Client: Which surface of 3-hydroxyanthranilate 3,4-dioxygenase does this 64-residue minibinder cover?

The target, a tetrapod enzyme, is: MELLVNVRKWIEENKAAFLPPVCNKLMHCQKLNVMFVGGPNQRKDYHIEEGEELFYQVEGDMCLKIIENGNHRDIHIREGEMFLLPARIPHSPQRYANTVGLVIERKRLNTETDGLRYYVGESTNVLFERWFHCEDLGTQLIPIIQEFFSSTQYHTGKPNPDDLLKDTPFPLNATGVMDPFSFQIWLNDHRGEINQKKSLTMFGDNFETEAVVYGQGVSEGSKKNTDIWIWQLEGTSVVIMDGKILSLAADDSLLIPALSRYHWKRAEGCIALYVTQDPIRKRPYA

The starting binder is: KFSPEEKQELFQLFIYLLRKFMRGGGSFSDIDDYEPSNAQLNFLYALENDDKELIEMFMEFVRR

Modelled complex:
């Protein structure tokens, strides 16, 4: 798997993968999944996971349907907008033809559980649910969805109380969910601070996800027990990793694997996004 | 609108055609071998929605 990838070139070279039948492709899938997703793909199932998901729409819009504090809410993520979904929020992505979005999420811990739910009509009452440890979502969802198609619940639209859990394996997240925002506007609003402080964290300490925009400067790191994904947005930088010198120009991206040592020198005019999802930062279930 | 039995039959047919297409060296060269499960899953979503146009698009692809 290639660690240094030009994002625009990669999307263009893989454009067929963003159409039916496949509709998505993983750029990286070690500990941090860096995936680009197209469409059309609309679904009625809701997914629940203990990790967070970072969304960015490269081309066209999407709608992420969620259950926020027991209420349906549609999160419209427009082209050029970024959105961070908190852990344990039920969500159902709606994707349209001729669109491409970035999704970043981490590999599950062995102790973590995913859920798949269908709801009764437009209500928030559970029609059908299955809970499982997720190793490979694509292969694991297929038999669950087939089971639902064959179920009495699907045919009648009515739940079977004996088939529902009394309690969820973990509490669903009750925190409010942010609105999507324009990444370019965010960058323009914060350029001065980024240049002055060398970096700026986008979402603060309330999230497991660490998304940081770096400007000119030097950084180094070692032995982080998760992957890092760097996206060079403007200007240039150089990463020295495992004895290799890796030059990043505009729109290049680099995956730095877990436990790597690296030295990162960013030239004047550099703007780069740095993303990691280290499970050590997992938010407590309050 | 498809019955549950028809959806199961269409899904099995799609899986068969997809496997045959991949063995024949079809145009999946730009798609990671890991991705066949995504194609199967997306076809299930098209079936769930009774989206005849999208179902036909999937079938045309794998019949090449």
């Amino acid at each position: 798997m290639e660690l240094l990838v030009n994002v625009r070139k990669w999307i263009e070279e893989n454009k067929a993968a963003f159409l039916p039948p496949v509709c998505n492709k993983l750029m990286h899938c070690q500990k941090l999944n860096v995936m680009f997703v197209g469409g059309p793909n609309q679904r009625k199932d809701y997914h629940i996971e203990e990790g967070e998901e970072l969304f960015y729409q490269v081309e066209g819009d999407m709608c992420l349907k969620i259950i926020e504090n027991g209420n349906h809410r549609d999160i419209h993520i427009r082209e050029g907008e970024m959105f961070l979904l908190p852990a344990r929020i039920p969500h159902s992505p709606q994707r349209y033809a001729n669109t491409v979005g970035l999704v970043i999420e981490r590999k599950r811990l062995n102790t973590e559980t995913d859920g798949l739910r269908y709801y009764v009509g437009e209500s928030t009452n559970v029609l059908f649910e299955r809970w499982f440890h997720c190793e490979d979502l694509g292969t694991q969802l297929i038999p669950i969805i087939q089971e639902f198609f064959s179920s009495t619940q699907y045919h009648t639209g009515k739940p079977n109380p004996d088939d529902l859990l009394k309690d969820t394996p973990f509490p669903l997240n009750a925190t409010g969910v942010m609105d999507p925002f324009s990444f370019q506007i965010w960058l323009n609003d914060h350029r001065g601070e980024i240049n002055q402080k060398k970096s700026l964290t986008m979402f603060g300490d309330n999230f497991e996800t660490e998304a940081v925009v770096y400007g000119q400067g030097v950084s180094e790191g070692s032995k982080k027990n998760t992957d890092i994904w760097i996206w060079q947005l403007e200007g240039t930088s150089v990463v020295i990793m495992d004895g290799k010198i890796l030059s990043l120009a505009a729109d290049d991206s680099l995956l730095i694997p877990a436990l790597s040592r690296y030295h990162w020198k960013r030239a004047e005019g550099c703007i780069a996004l740095y993303v990691t999802q280290d499970p050590i930062r997992k938010r407590p279930y309050a | 609108k498809f019955s549950p039995e028809e959806k199961q039959e269409l899904f099995q047919l799609f899986i068969y055609l997809l496997r045959k297409f991949m063995r024949g060296g079809g145009s999946f060269s730009d798609i990671d071998d890991y991705e066949p499960s995504n194609a199967q899953l997306n076809f299930l979503y098209a079936l769930e929605n009774d989206d005849k146009e999208l179902i036909e698009m999937f079938m045309e692809f794998v019949r090449r």

Consultant: It covers the target's stretch from Pro20 to Leu26, its loop from Pro40 to Asp45, and a helical face including Ile142, Gln146 and Phe149. The binder's second helix lies across the middle, flanked by the first and third. All structures and binding effects here are model predictions, and experiments might show something different.

Client: What happens with Asn38 to Pro and Glu48 to Met, in the binder's second helix?

Consultant: Predicted affinity falls sharply, and the starting design remains the current lead. Asn38 hydrogen-bonds to target Asn24, and Glu48 to target Tyr118. Neither new side chain can make a comparable bond, and proline may distort the helix. The candidate has no reliable bound structure, so these explanations are inferences.

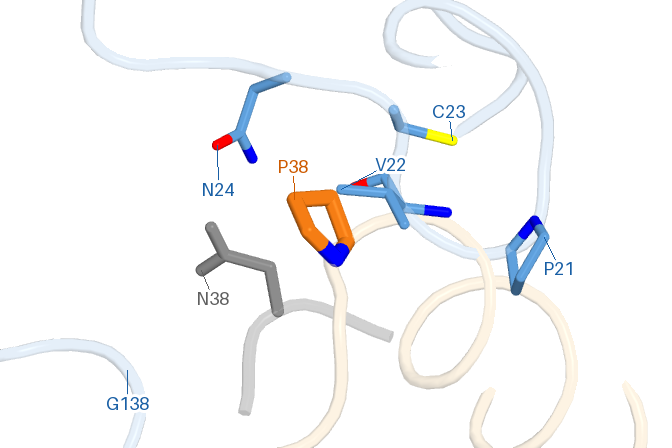
Asn38 to Pro is overlaid on the earlier pose near target Val22 and Asn24, with the old side chain gray, the new one orange and target residues blue. The close-ups each come from a single predicted structure, whose polar contacts are dashed; the text follows the consensus of the predictions, so the two can differ.

Client: And Tyr34 to Arg with Tyr45 to Trp, on the same helix?

Consultant: Predicted binding is stronger, and both replacements carry forward. Arg34 keeps the tyrosine's contact with target Leu26, gives up target Asp136, and adds a hydrogen bond to target Asn24. Trp45 retains the bond to target Asp45 and loses the one to Arg43, while its larger ring rests against the target's Asn41, Arg43 and Ile145. Either replacement could account for the gain.

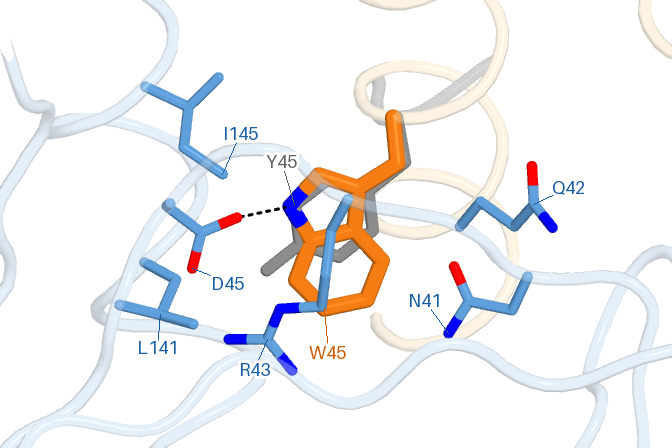
Tyr45 to Trp is shown among target Asn41, Arg43, Asp45 and Ile145.

Client: How about Gln12 to Glu, Asn38 to Gly and Ala39 to Pro?

Consultant: That candidate scores far below the current lead and cannot be placed with confidence. Gln12, in the first helix, only grazes target Gln146, whereas Asn38 and Ala39 sit against target Pro21, Val22 and Asn24. Glycine and proline are poor helix formers, so together they plausibly unsettle this turn.

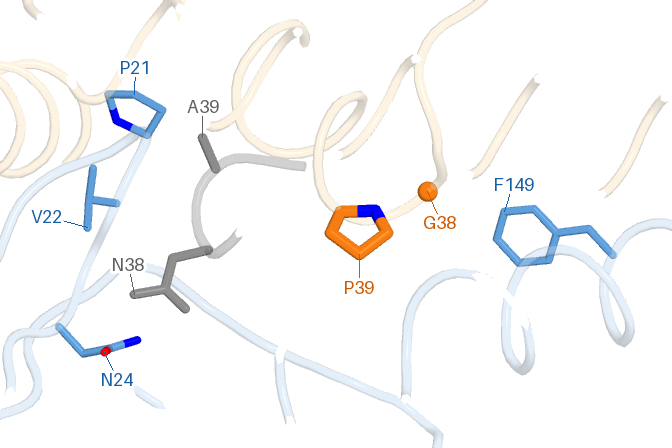
Asn38 to Gly and Ala39 to Pro are overlaid on the earlier pose beside target Pro21, Val22 and Asn24.

Client: What comes of Asn38 to Gln, Asn49 to Met and Met57 to Gln?

Consultant: Predicted affinity rises, making this the current lead. Asn49 bonds to the backbone of target Gln42; Met49 instead lies along target Gln42, Arg43 and Lys44, whose side chains offer nonpolar stems beneath polar tips. Gln38 touches target Val22 and Asn24 without the former hydrogen bond, and Gln57, in the third helix, stays on target Pro20. The wider packing at 49 may help, but it is not tested alone.

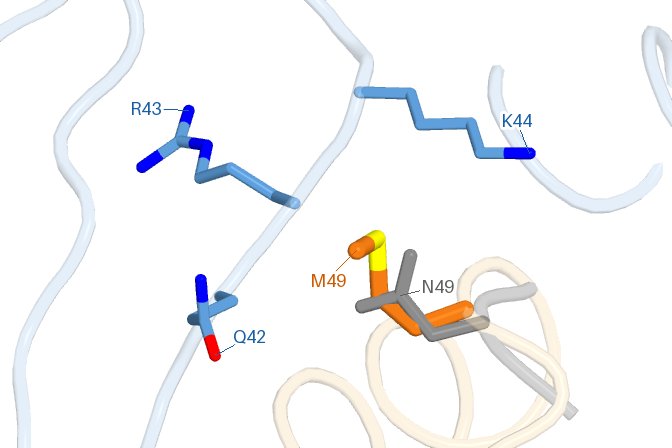
Asn49 to Met is shown beside target Gln42, Arg43 and Lys44.

Client: Suppose the replacements are Gln12 to Asp, Asn42 to Gln and Phe58 to Ile?

Consultant: Predicted binding is about the same, so none is kept. Gln42 preserves hydrogen bonds to target Val22 and Asn41, trading the bond to the target's Pro21 backbone for more packing. Ile58 holds target Pro21 but loses Pro20, and Asp12 makes no lasting contact. Elsewhere, Gln38 gains a bond to target Asn24 and Phe11 leaves target Ile142. Gains and losses may cancel.

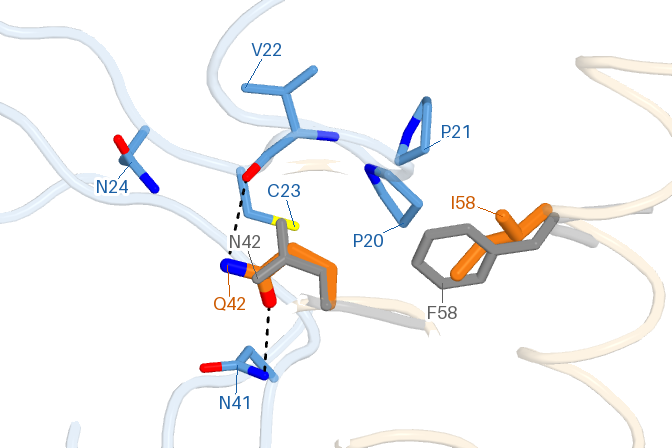
Asn42 to Gln and Phe58 to Ile appear with target Pro20, Pro21, Val22 and Asn41.

Client: What about Leu41 to Ala, Leu44 to Met and Met49 to Glu, along the second helix?

Consultant: Predicted binding is much weaker. Leu41 nestles against target Leu141 and Ile142, while alanine scarcely reaches the latter. Met44 loses the leucine's contact with target Phe149. Glu49 forms a salt bridge with target Lys44 but leaves Arg43. The new charge pair apparently cannot repay the lost hydrophobic packing.

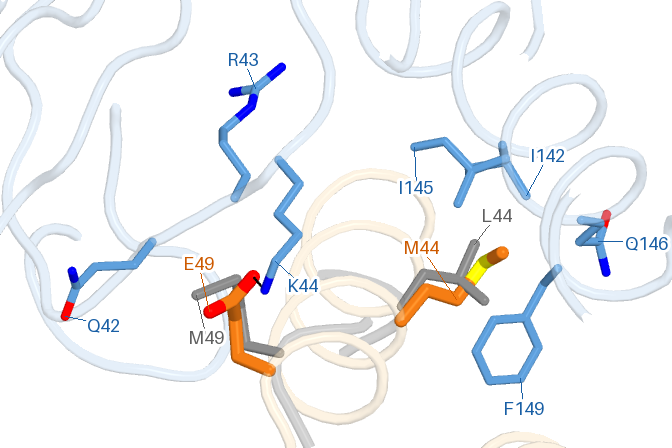
Leu44 to Met and Met49 to Glu are shown with target Lys44, Ile142, Ile145 and Phe149.

Client: How do Leu47 to Tyr and Phe58 to Thr fare?

Consultant: They score far below the current lead, with no dependable placement. Phe58 covers target Pro20 and Pro21, and proline rings make good partners for aromatic faces. Small, polar threonine probably covers them poorly. Leu47 only brushes target Phe149, but a bulkier tyrosine there could share the blame.

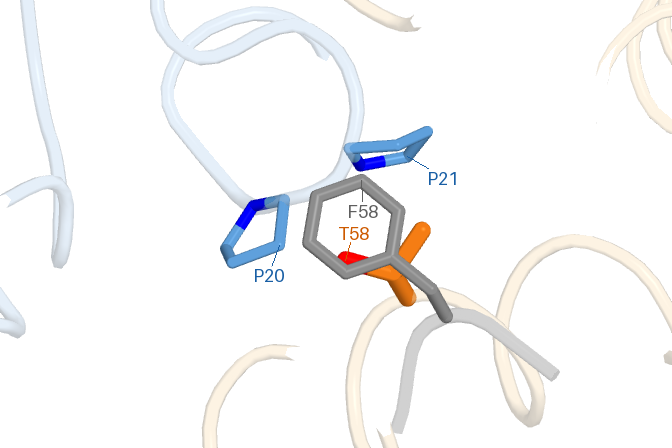
Phe58 to Thr is shown beside target Pro20 and Pro21.

Client: And Arg34 to Ser with Glu48 to Tyr?

Consultant: Predicted affinity falls steeply, and the binding arrangement is uncertain. Serine is probably too short to reach target Asn24 and Leu26 as Arg34 does. Glu48 fits among target Lys44, Tyr118 and Phe149, where a rigid ring may crowd. Removing its negative charge near target Asp45 brings no evident net benefit.

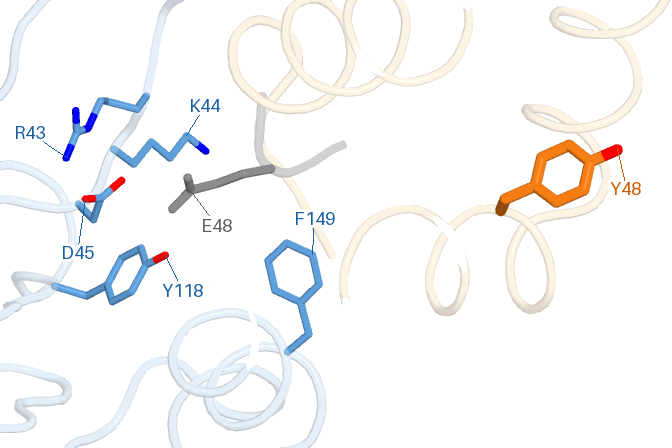
Glu48 to Tyr is overlaid on the earlier pose among target Lys44, Asp45, Tyr118 and Phe149.

Client: What do Leu41 to Phe and Leu47 to Phe do?

Consultant: Predicted binding is far weaker, and no convincing complex emerges. Both positions stay hydrophobic, which suggests that shape matters. The spot against target Leu141 and Ile142 may fit leucine but not a broad ring, although the replacement near target Phe149 could also be responsible.

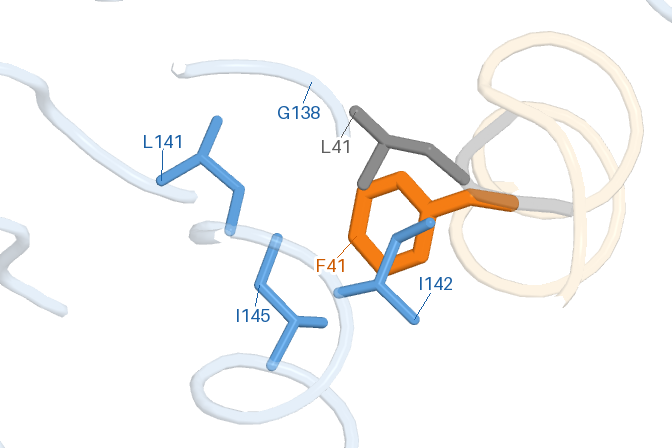
Leu41 to Phe is shown with target Gly138, Leu141, Ile142 and Ile145.

Client: In the first helix, what about Lys7 to Leu and Phe11 to Gln?

Consultant: This candidate scores far below the current lead and lacks a trustworthy pose. Lys7 lies against target Phe149 and hydrogen-bonds to target Tyr154, a bond leucine's side chain cannot make. Phe11 rests on target Ile142 and Gln146, and glutamine would offer less nonpolar surface. Either loss might loosen this flank.

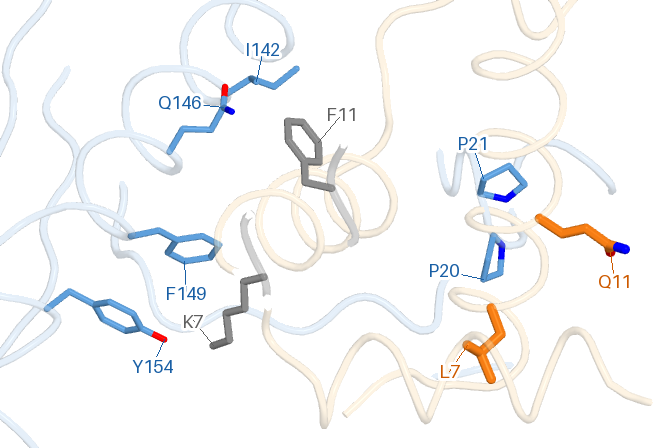
Phe11 to Gln and Lys7 to Leu are overlaid on the earlier pose near target Ile142, Gln146, Phe149 and Tyr154.

Client: And Lys7 to Phe, Phe11 to Ser and Leu41 to Ala?

Consultant: Predicted affinity falls, so the current lead stands. Phe7 contacts target Phe149 and Tyr154 without the lysine's hydrogen bond, and Ser11 bonds to target Gln146. Target Ile142 loses most of its cover from positions 11 and 41, though binder Gln40 now meets it. That thinner packing is a likely cost, as is Glu48 losing its bond to target Tyr118.

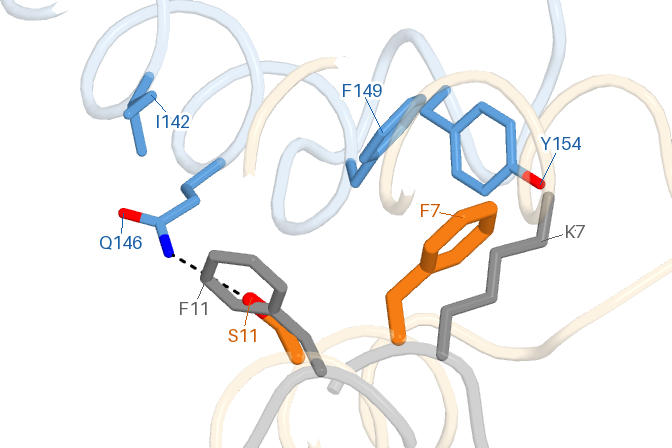
Lys7 to Phe and Phe11 to Ser appear with target Ile142, Gln146, Phe149 and Tyr154.

Client: What if Gln38 to Asn and Trp45 to Tyr restore two starting residues?

Consultant: The candidate scores about level with the current lead, which keeps Gln38 and Trp45. Asn38 regains its hydrogen bond to target Asn24 as Arg34 loses its own. Tyr45 bonds to target Arg43 and Asp45 but gives up packing against target Asn41 and Leu141. Both pairs seem workable, which cautions against crediting tryptophan alone for the earlier gain.

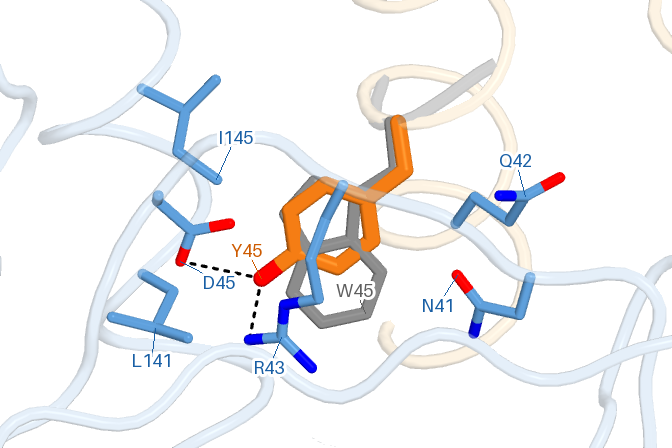
Trp45 to Tyr is shown among target Asn41, Arg43, Asp45 and Leu141.

Client: How about Phe28 to Ala, in the binder's loop, with Phe58 to Ala?

Consultant: Predicted binding is weaker. The two rings together cover target Pro20, Pro21 and Val22. Ala28 has no persistent contact, Ala58 only skims target Pro21, and Arg34 loses its bond to target Asn24. Uncovering this nonpolar patch probably explains the drop, though each ring's share is unknown.

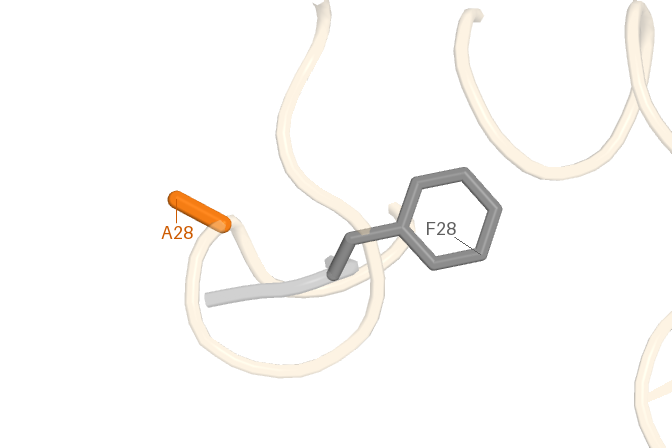
Phe28 to Ala is shown with the old binder overlaid on the new pose and no target residue near enough to draw.

Client: What follows from Gln8 to Leu and Ala39 to Met?

Consultant: That candidate scores above the current lead and takes its place. Gln8 hardly reaches target Gln146, whereas Leu8 settles against target Gln146, Phe149 and Ser150. Met39 extends the alanine's contact with target Pro21 to Val22, while binder Phe28 leaves both. Glu5 gains a bond to target His155, and Arg34 loses its bond to target Asn24. Added nonpolar packing from the two helices plausibly outweighs the losses.

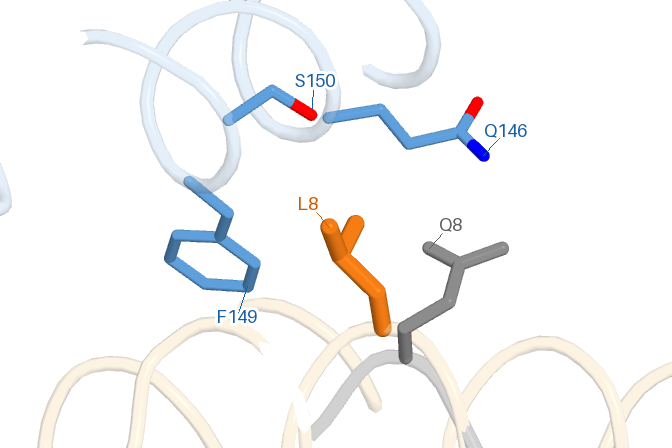
Gln8 to Leu is shown beside target Gln146, Phe149 and Ser150.

Client: And Pro4 to Gly with Ser37 to Gln?

Consultant: Predicted affinity rises, and both join the current lead. Gln37, in the second helix, hydrogen-bonds to target Thr139, which serine merely rests against. Gly4 gives up most of the proline's contact with target Tyr154 and His155, but the backbone of binder Phe2 now bonds to that tyrosine. A more flexible chain end may permit this, and either new bond could contribute.

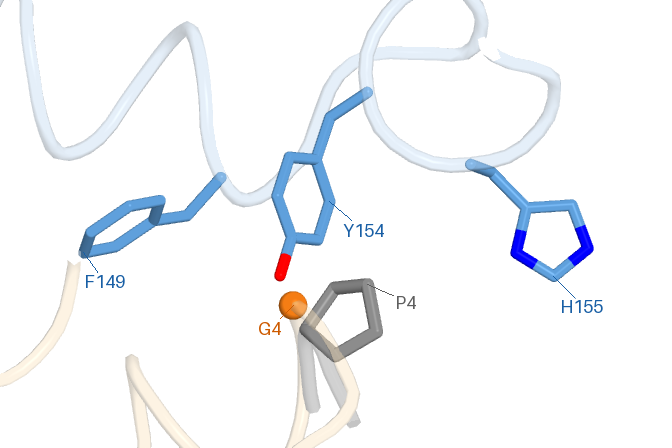
Pro4 to Gly is shown near target Phe149, Tyr154 and His155.

Client: What about Phe2 to Glu, Gln38 to Leu and Leu41 to Asn?

Consultant: Predicted binding is much weaker, with no credible bound arrangement. Asparagine would put a polar amide against target Leu141 and Ile142, a likely penalty. Leu38 also removes a polar partner for target Asn24. Phe2 bonds through its backbone, so its contacts say little about glutamate's effect.

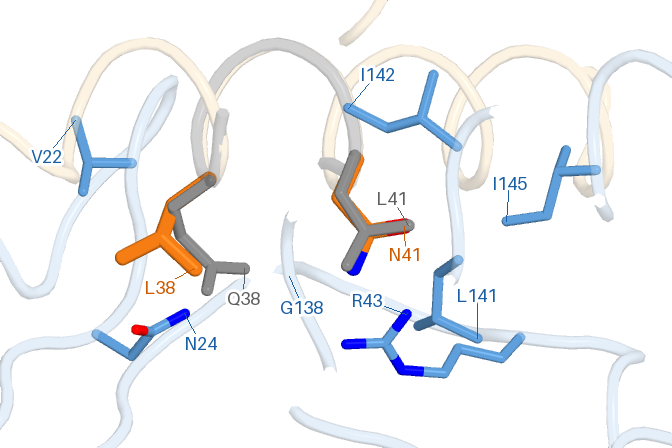
Leu41 to Asn and Gln38 to Leu appear with target Val22, Asn24, Leu141 and Ile142.

Client: How do Phe2 to Leu and Ser3 to Thr compare, at the binder's N-terminus?

Consultant: Predicted affinity is essentially unchanged, and neither is kept. Leu2 loses the backbone bond to target Tyr154, and Thr3, like serine, only grazes that residue. This suggests the bond is dispensable.

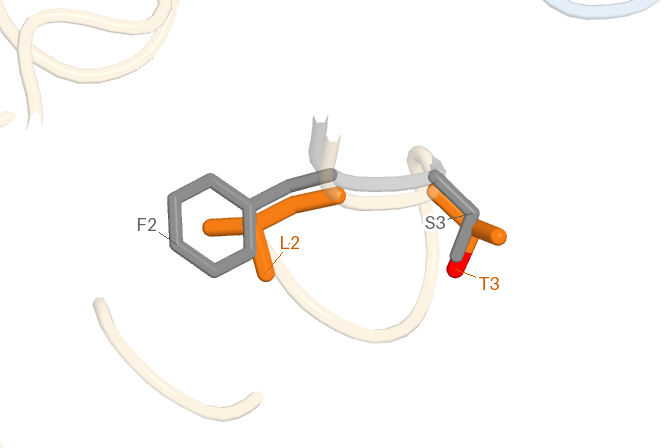
Phe2 to Leu and Ser3 to Thr are shown with no target residue near enough to draw.

Client: Which design is best overall?

Consultant: The one carrying Pro4 to Gly, Gln8 to Leu, Tyr34 to Arg, Ser37 to Gln, Asn38 to Gln, Ala39 to Met, Tyr45 to Trp, Asn49 to Met and Met57 to Gln. Its predicted binding is far stronger than the starting design's, and its interface is modelled with confidence.

Its sequence is: KFSGEEKLELFQLFIYLLRKFMRGGGSFSDIDDREPQQMQLNFLWALEMDDKELIEQFMEFVRR

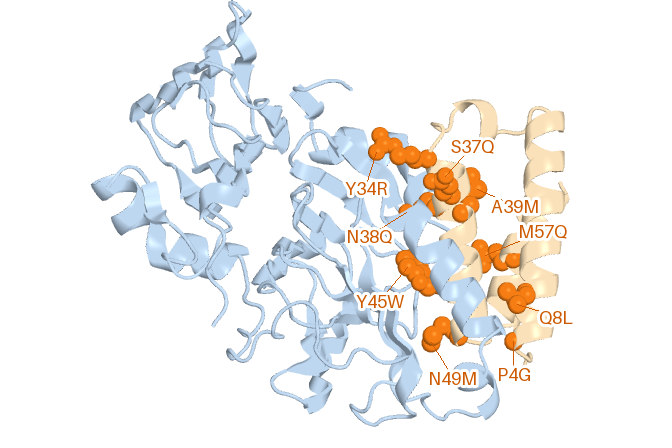
The whole final complex shows the target in pale blue and the binder in pale orange, with side chains that differ from the start as orange spheres.

Client: So what does this target want from a binder?

Consultant: The predictions favor nonpolar cover on two patches. Binder Leu8, Phe11, Leu41 and Leu44 meet the target's helical face from Leu141 to Ser150, while Met39, Phe58 and Phe61 cover target Pro20 to Val22. Between them, the favored second helix has amides at 37, 38 and 42, a hydrogen-bonding aromatic at 45 for target Asp45, glutamate at 48 for target Tyr118, and methionine at 49 along the target's loop. Lys7 supplies a bond to target Tyr154 at the edge.

Because the replacements come in groups, individual preferences remain inferences. Still, the predictions argue against proline or glycine at 38 and 39, small or polar residues at 11 and 58, and methionine or tyrosine at 48. They also favor keeping leucine at 41, since every candidate with a smaller, bulkier or polar residue there scores lower.